Designing a minibinder against a bacterial flavodoxin-like protein

The target is a flavodoxin-like domain-containing protein from bacteria.

Target sequence: MKTAIIYATKHGCTEKCSYTLANELTKDPLLVNLETMKDIDFTQFDLLLLGGSIHAGMINKNLKKFIDKNLNQLIKKKVGLFLCCMEEGEKAQEQFNNAFPEELRNVAKAKGLFGGAFDFEKMNFFEKAIIKKIANIEESVSKIDYKSISSFASEINQIKE

Starting minibinder sequence: SELSEPLRMILPVLARKPNFPEQLARTYKESLPEAREVIGREVRERAEREGLTPEEAQRVFDERWERAKKLAPEQFALVGELARAM

Predicted complex (target, then binder):
């Protein structure tokens, strides 16, 4: 079963989660970052794992464009959906439901909330000031939920060809 | 958009704080003079490392400080706009 992980990030948390997921899959997936490869022929893959992060309450723009453009084809394939976000509990579920169309969520073989992280080295002075002064966070944070990644991978590995 | 991906990820959490608009305004007011101080220190360190003349160091400082003065209001306005939209 040919598998691709299609994600969108500029080398942030979603990429780390995508590689972590790939290492736990029994099939060796192709990893595609829509920030660097916006036109992918996904028809060759039987299983598509789609993932992104929240951008001011919305899923990454390039992932949203990809899903919206290809929705009718995507709902006919085996899909898994995952989200990286800093929200927890009910709020994280709300972000997931807003990030992916209902039609895609209804057919997904697995759904995952992988937590989040942020890297101060990717921020300018004023962005860091906002986080430090308002959130009282002095350094980079990783709240990646590796148990959720493993659970998601287990569900994917159980899919029959 | 102009916000970094990490800031965009945590923004929903920050925006839920009940006094976020006031905290954002205070952060803007405080961070601009702090940026000037950091720029000054970094330019002095660069001048020592690269052998810059006082005139060259002042020119580097002025360029970075002018850029910061333009960036700060844009960044804080965008953060405020995005938080209100959520």
């Amino acid at each position: 079963m040919k598998t691709a992980i299609i994600y969108a990030t500029k080398h942030g948390c979603t990429e780390k989660c995508s590689y972590t997921l790939a290492n736990e899959l029994t099939k060796d997936p192709l990893l595609v970052n829509l920030e660097t490869m916006k036109d992918i022929d996904f028809t060759q893959f039987d299983l598509l794992l789609l993932g992104g992060s929240i951008h001011a309450g919305m899923i990454n723009k390039n992932l949203k464009k990809f899903i919206d453009k290809n929705l009718n084809q995507l709902i006919k394939k085996k899909v898994g959906l995952f989200l990286c976000c800093m929200e927890e509990g009910e709020k994280a579920q709300e972000q997931f439901n807003n990030a992916f169309p209902e039609e895609l969520r209804n057919v997904a073989k697995a759904k995952g909330l992988f937590g989040g992280a942020f890297d101060f080295e990717k921020m300018n002075f004023f962005e860091k000031a906002i986080i430090k002064k308002i959130a009282n966070i002095e350094e980079s944070v990783s709240k990646i939920d590796y148990k959720s990644i493993s659970s998601f991978a287990s569900e994917i590995n159980q899919i029959k060809e | 958009s102009e916000l970094s991906e990490p800031l965009r990820m945590i923004l929903p959490v920050l925006a839920r704080k009940p006094n976020f608009p006031e905290q954002l305004a205070r952060t803007y007011k405080e961070s601009l003079p702090e940026a000037r101080e950091v720029i000054g220190r970094e330019v002095r360190e660069r001048a020592e490392r690269e052998g810059l003349t006082p005139e060259e160091a002042q020119r580097v400082f002025d360029e970075r400080w002018e850029r910061a003065k333009k960036l700060a209001p844009e960044q804080f306005a965008l953060v405020g706009e995005l938080a209100r939209a959520m």

All structures and outcomes here are computed, so each statement about binding is a prediction from a modelled interface rather than a measurement.

The first design carries R8Y, in the binder's first helix, and is predicted to strengthen binding. Arg8 lies against the target's His55 and shares a backbone hydrogen bond with Ala56. Tyr8 keeps the His55 contact, though the hydrogen bond drops out. A flat aromatic ring may be a better partner for histidine than a flexible, charged side chain. R8Y is carried forward.

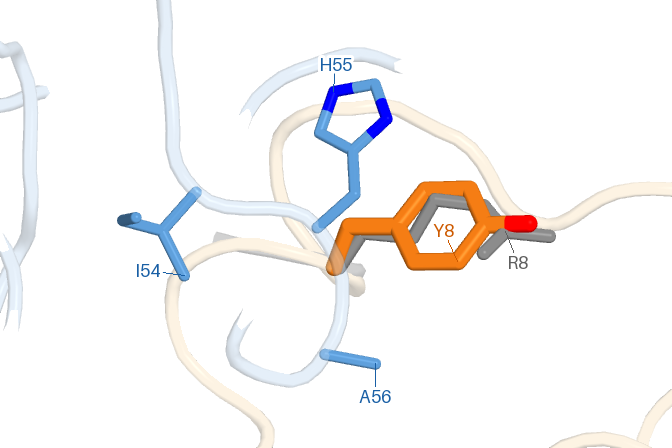
R8Y beside target Ile54, His55 and Ala56, with the old side chain gray, the new one orange and target residues blue. Throughout, dashed lines are the polar contacts of just the one model drawn; the text counts only contacts that most of the models share.

Adding P6E and L7M in the same helix makes computed binding go up sharply. Pro6 touches target Phe118 and Met123, and Glu6 extends that contact to Asp119 and Lys122. Met7 keeps the contacts of Leu7 with target Glu127, Ile130 and Ile131 and also reaches Met123. Glutamate may complement the nearby lysine, while flexible methionine may fit the hydrophobic surface more closely. Their separate contributions are unknown, and both join Tyr8 in the best design so far.

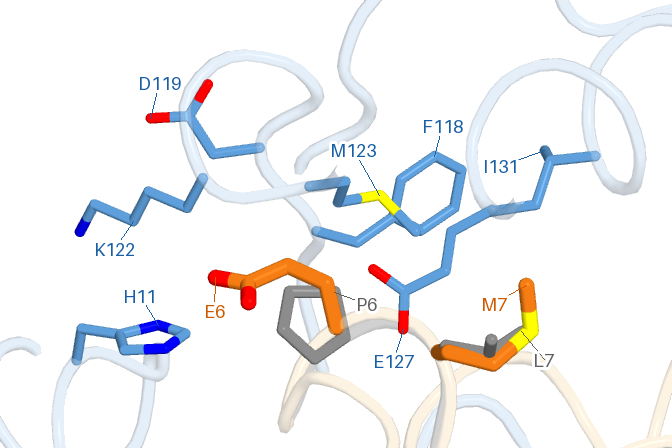
P6E and L7M with target His11, Phe118, Asp119, Lys122, Met123, Glu127 and Ile131.

The next design combines E6R and L14E, and ranks far lower than the best design so far. Arg6 forms hydrogen bonds to the backbone of target His11 and Asp119 but loses Lys122. Further along the first helix, Leu14 rests on target Ala135, and Glu14 puts a charge against both Ala135 and Ile134. Either the charge reversal or the acid on a nonpolar surface could be responsible, and neither is kept.

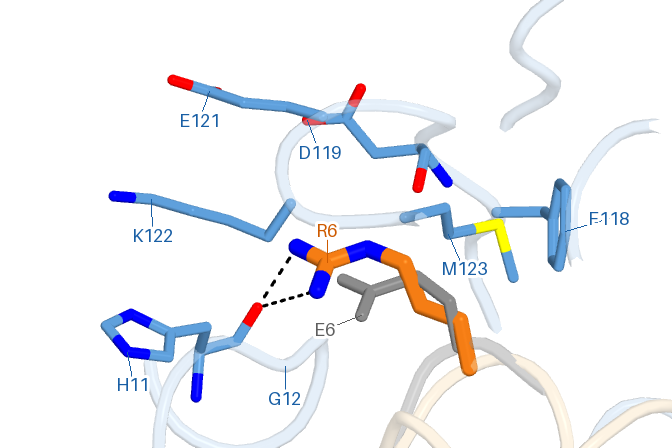
E6R with target His11, Gly12, Phe118, Asp119, Glu121, Lys122 and Met123.

With M7K alone, the predicted effect is strongly negative. Lys7 gains a salt bridge to target Glu127 but gives up methionine's contacts with Ile130 and Ile131, and the binder's Ser4 loses its hydrogen bonds to Glu127. The new ion pair apparently cannot repay the lost hydrophobic packing and hydrogen bonding. Met7 stays.

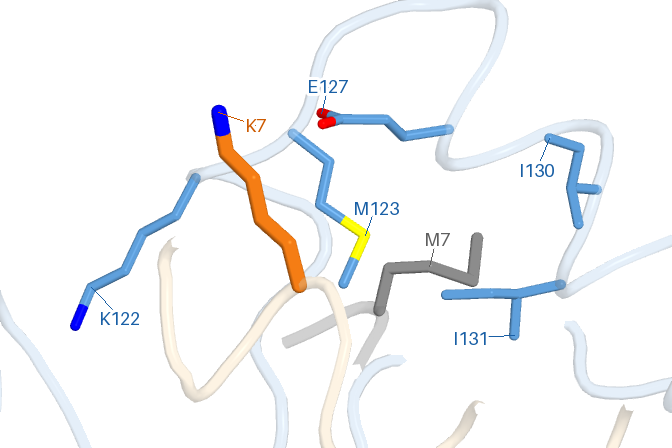
M7K with target Lys122, Met123, Glu127, Ile130 and Ile131.

E2D, in the loop at the binder's N-terminus, leaves computed binding about the same. Glu2 forms a salt bridge with target Lys10, whereas the shorter Asp2 has no consistent partner. An ion pair on a chain end probably contributes little, since water competes for both charges. Glu2 is retained.

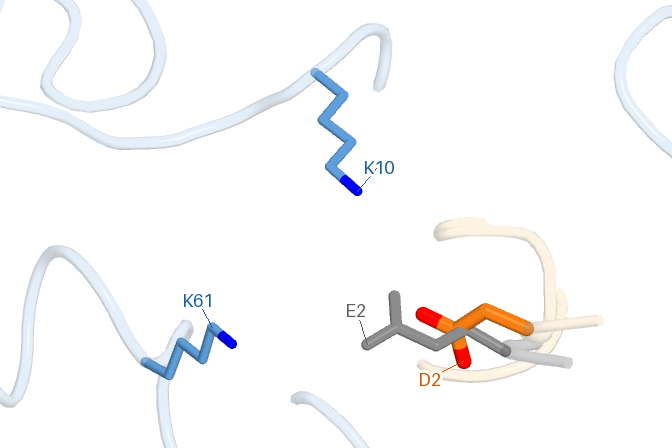
E2D with target Lys10 and Lys61.

In the binder's second helix, T27V makes no appreciable difference to the ranking. Thr27 sits against Ala129, Ile130 and Lys133 of a target helix. Valine, similar in shape but with a methyl group in place of the hydroxyl, keeps these neighbors and adds Ile134. The extra nonpolar contact brings no clear benefit, and the substitution is not adopted.

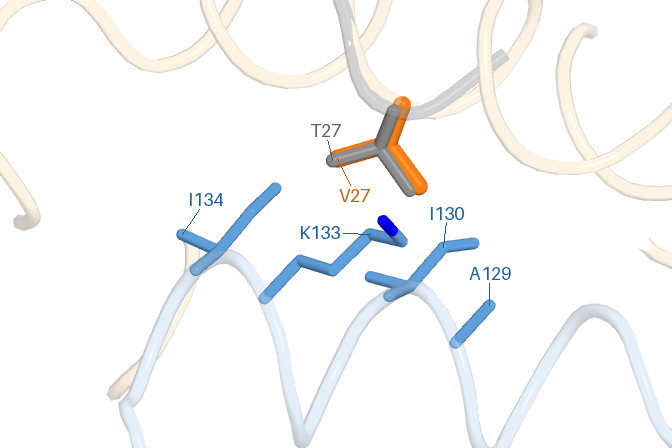
T27V with target Ala129, Ile130, Lys133 and Ile134.

E5R, near the start of the first helix, is predicted to weaken binding. Glu5 makes hydrogen bonds to target Thr9 and the backbone of Lys10 and Gly12, and also touches His55. Arg5 only grazes Lys10. The substitution removes a like-charge approach to the target's Glu35, but that seems to matter less than having a carboxylate to accept hydrogen bonds from this loop. Glu5 stays.

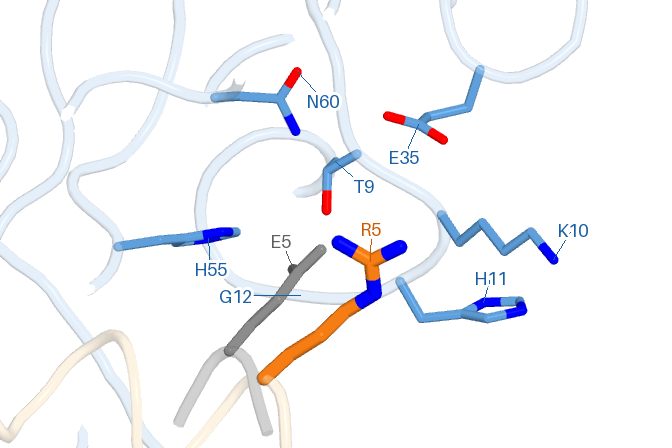
E5R with target Thr9, Lys10, His11, Gly12, Glu35, His55 and Asn60.

A design with L24K in the second helix and A72S in the third ranks far lower. In the best design so far, Leu24 lies on target Ile130 and Ile134, and Ala72 meets Phe126. The variant cannot be placed on the target with confidence, so its contacts are unknown. Both substitutions bring polar groups to nonpolar sites, which could disturb the interface or the binder's own fold. Both are discarded.

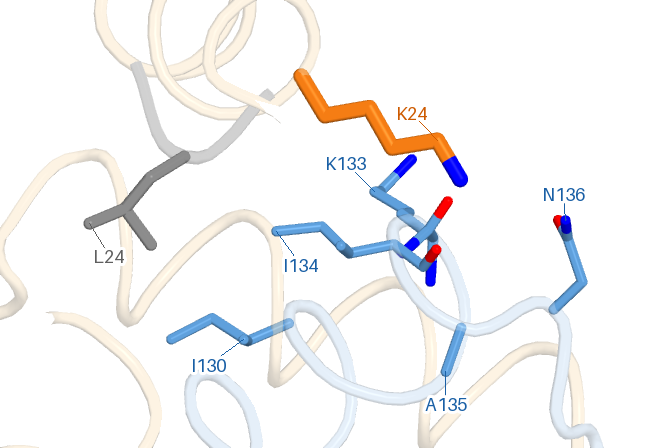
L24K, with the variant laid onto the earlier design's pose, beside target Ile130, Lys133, Ile134, Ala135 and Asn136.

For S31L, in the second helix, the predicted effect is neutral. Ser31 touches only target Phe126, while Leu31 also reaches Phe125 and Ala129. However, the binder's Leu32 and Ala35 lose Phe126, and its Thr27 loses Ala129. The larger side chain seems to redistribute the packing without improving it, and Ser31 remains.

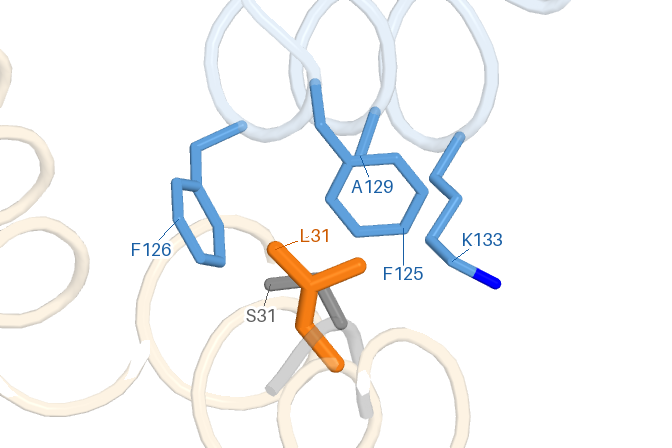
S31L with target Phe125, Phe126, Ala129 and Lys133.

Computed binding goes down with E6F. Phe6 keeps the target neighbors of Glu6, namely Phe118, Asp119, Lys122 and Met123, and adds His11, Gly12 and Ala117. Broader contact is therefore no guarantee of a better design. The ring may be too bulky for this partly polar site, and it offers no negative charge to Lys122. Because this substitution is made alone, it supports keeping Glu6.

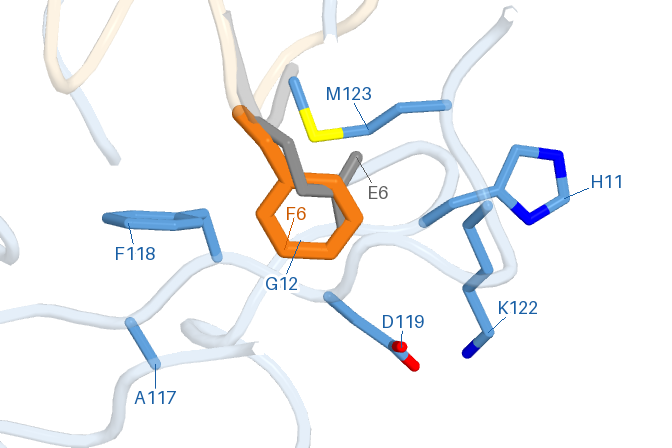
E6F with target His11, Gly12, Ala117, Phe118, Asp119, Lys122 and Met123.

Together, R16K in the first helix and A35E in the second are predicted to weaken binding greatly. Lys16 preserves the salt bridge from Arg16 to target Glu87 and no longer lies against the like-charged Lys91. The binder's Glu35, like the alanine it replaces, contacts target Phe125 and Phe126. A carboxylate pressed against these rings is the more plausible cause, although the pair does not isolate it. Neither is carried forward.

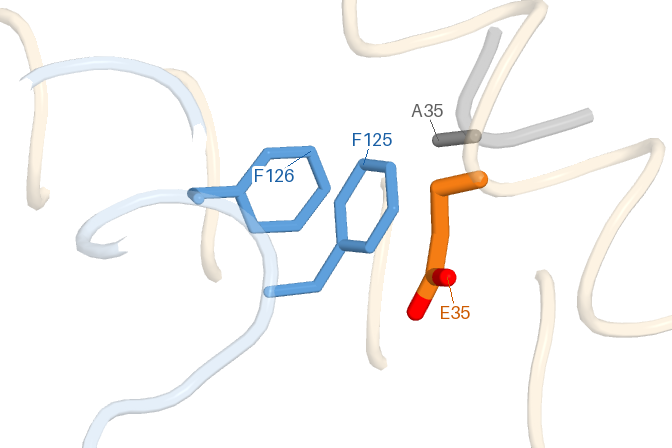
A35E with target Phe125 and Phe126.

The design with E30N, in the second helix, ranks about level with the best design so far. Glu30 forms a salt bridge with target Lys133, and neutral Asn30 makes no lasting contact with the target. As at position 2, the ion pair looks dispensable. Glu30 is left in place.

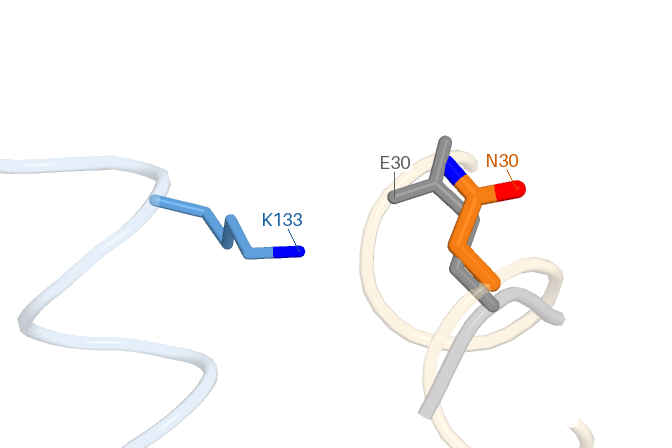
E30N with target Lys133.

When R16N is paired with F20W, the predicted effect is negative. Asn16 loses the salt bridge to target Glu87 and only brushes Lys91. In the second helix, Phe20 rests on target Ile134, but the larger Trp20 finds no stable contact. The binder's Ile10 also loses the target's Met86. Any of these losses could contribute, and Arg16 and Phe20 both stay.

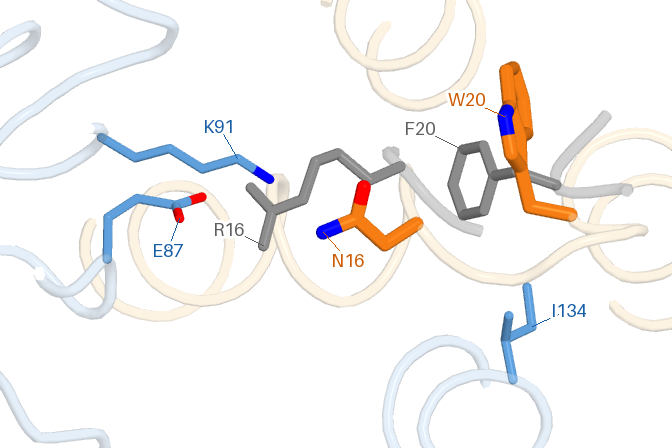
R16N and F20W with target Glu87, Lys91 and Ile134.

Y8W makes computed binding go up. In the best design so far, Tyr8 contacts target His55 and Ala56, and Trp8 covers the same residues with a larger ring system. Nearby, the binder's Glu5 exchanges its hydrogen bonds to target Thr9, Lys10 and Gly12 for bonds to Ser53 and His55. The progression from arginine to tyrosine to tryptophan suggests that this loop favors a broad aromatic surface, though the shift at Glu5 may also help. Trp8 becomes part of the best design so far.

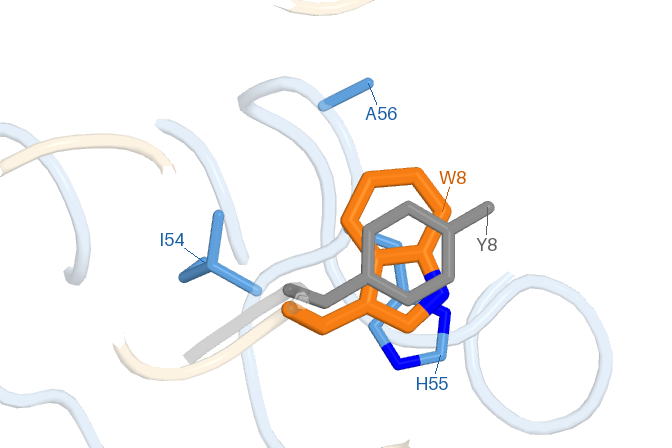
Y8W with target Ile54, His55 and Ala56.

M86H, at the binder's C-terminus, ranks far lower. Both the binder's Met86 and its replacement touch target Ala56, so the contacts do not explain the size of the drop. A flexible, nonpolar side chain may simply fit there better than a rigid, polar ring. Methionine is kept.

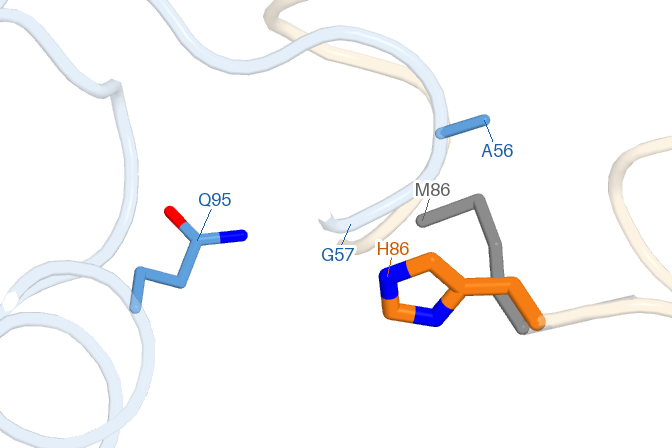
M86H with target Ala56, Gly57 and Gln95.

With T27L, computed binding is essentially unchanged. Like valine earlier, Leu27 adds target Ile134 to threonine's contacts with Ala129, Ile130 and Lys133, while the binder's Glu30 loses its salt bridge to Lys133. The position appears to tolerate a more hydrophobic side chain without rewarding it, and Thr27 stays.

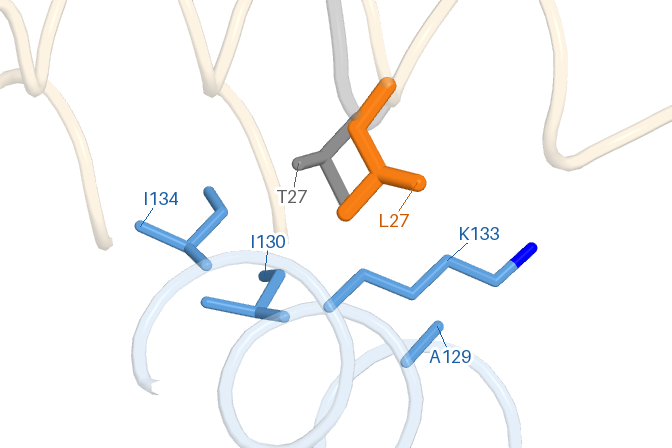
T27L with target Ala129, Ile130, Lys133 and Ile134.

S31A is predicted neither to strengthen nor to weaken binding. Ala31 touches target Phe126 just as Ser31 does. Since serine, alanine and leucine all rank similarly, neither the hydroxyl nor added bulk seems important here. The substitution is not adopted.

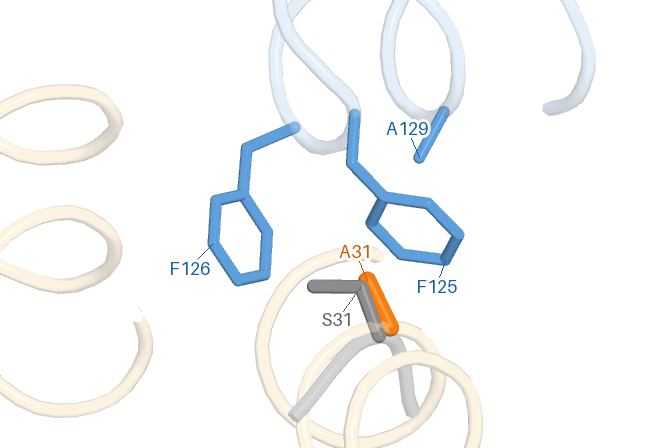
S31A with target Phe125, Phe126 and Ala129.

The best design overall differs from the starting sequence by P6E, L7M and R8W. It ranks far higher than the start, and its interface is predicted with confidence.

Final minibinder sequence: SELSEEMWMILPVLARKPNFPEQLARTYKESLPEAREVIGREVRERAEREGLTPEEAQRVFDERWERAKKLAPEQFALVGELARAM

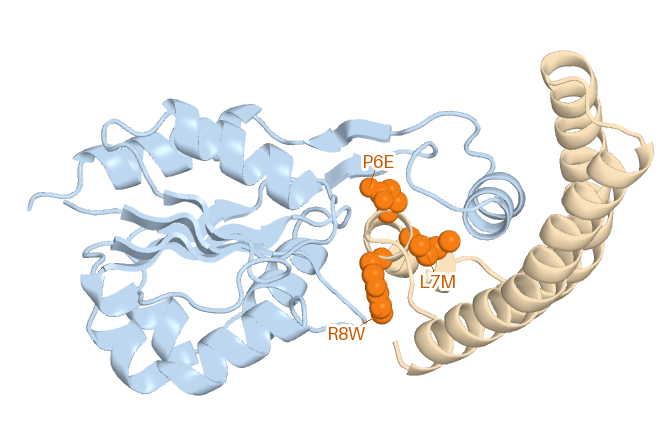
The final complex, with the target pale blue, the binder pale orange and the side chains that differ from the start shown as orange spheres.

Against this target, the predictions favor a closely fitted run of residues at the start of the binder's first helix. Position 5 does better with glutamate than arginine, accepting hydrogen bonds from the target loops that carry Thr9 and Ser53. Position 6 suits glutamate, beside target Phe118 and Lys122. Position 7 needs a nonpolar side chain such as methionine against target Met123, Ile130 and Ile131, and position 8 prefers a large aromatic ring on target His55 and Ala56. The binder's Met86 meets that same Ala56 and is best kept.

The rest of the modelled interface is largely hydrophobic. Binder Leu14, Phe20 and Leu24 cover target Ile134 and its neighbors, while binder Ala35 and Ala72 meet the aromatic patch around target Phe126. The predictions favor keeping these residues, along with the salt bridge from binder Arg16 to target Glu87, although each is changed only alongside another substitution. Binder positions 27 and 31 are tolerant, and the salt bridges at positions 2 and 30 are each expendable. The changes to avoid are charges placed on the target's nonpolar surfaces, arginine at position 5, phenylalanine at position 6 and histidine at position 86.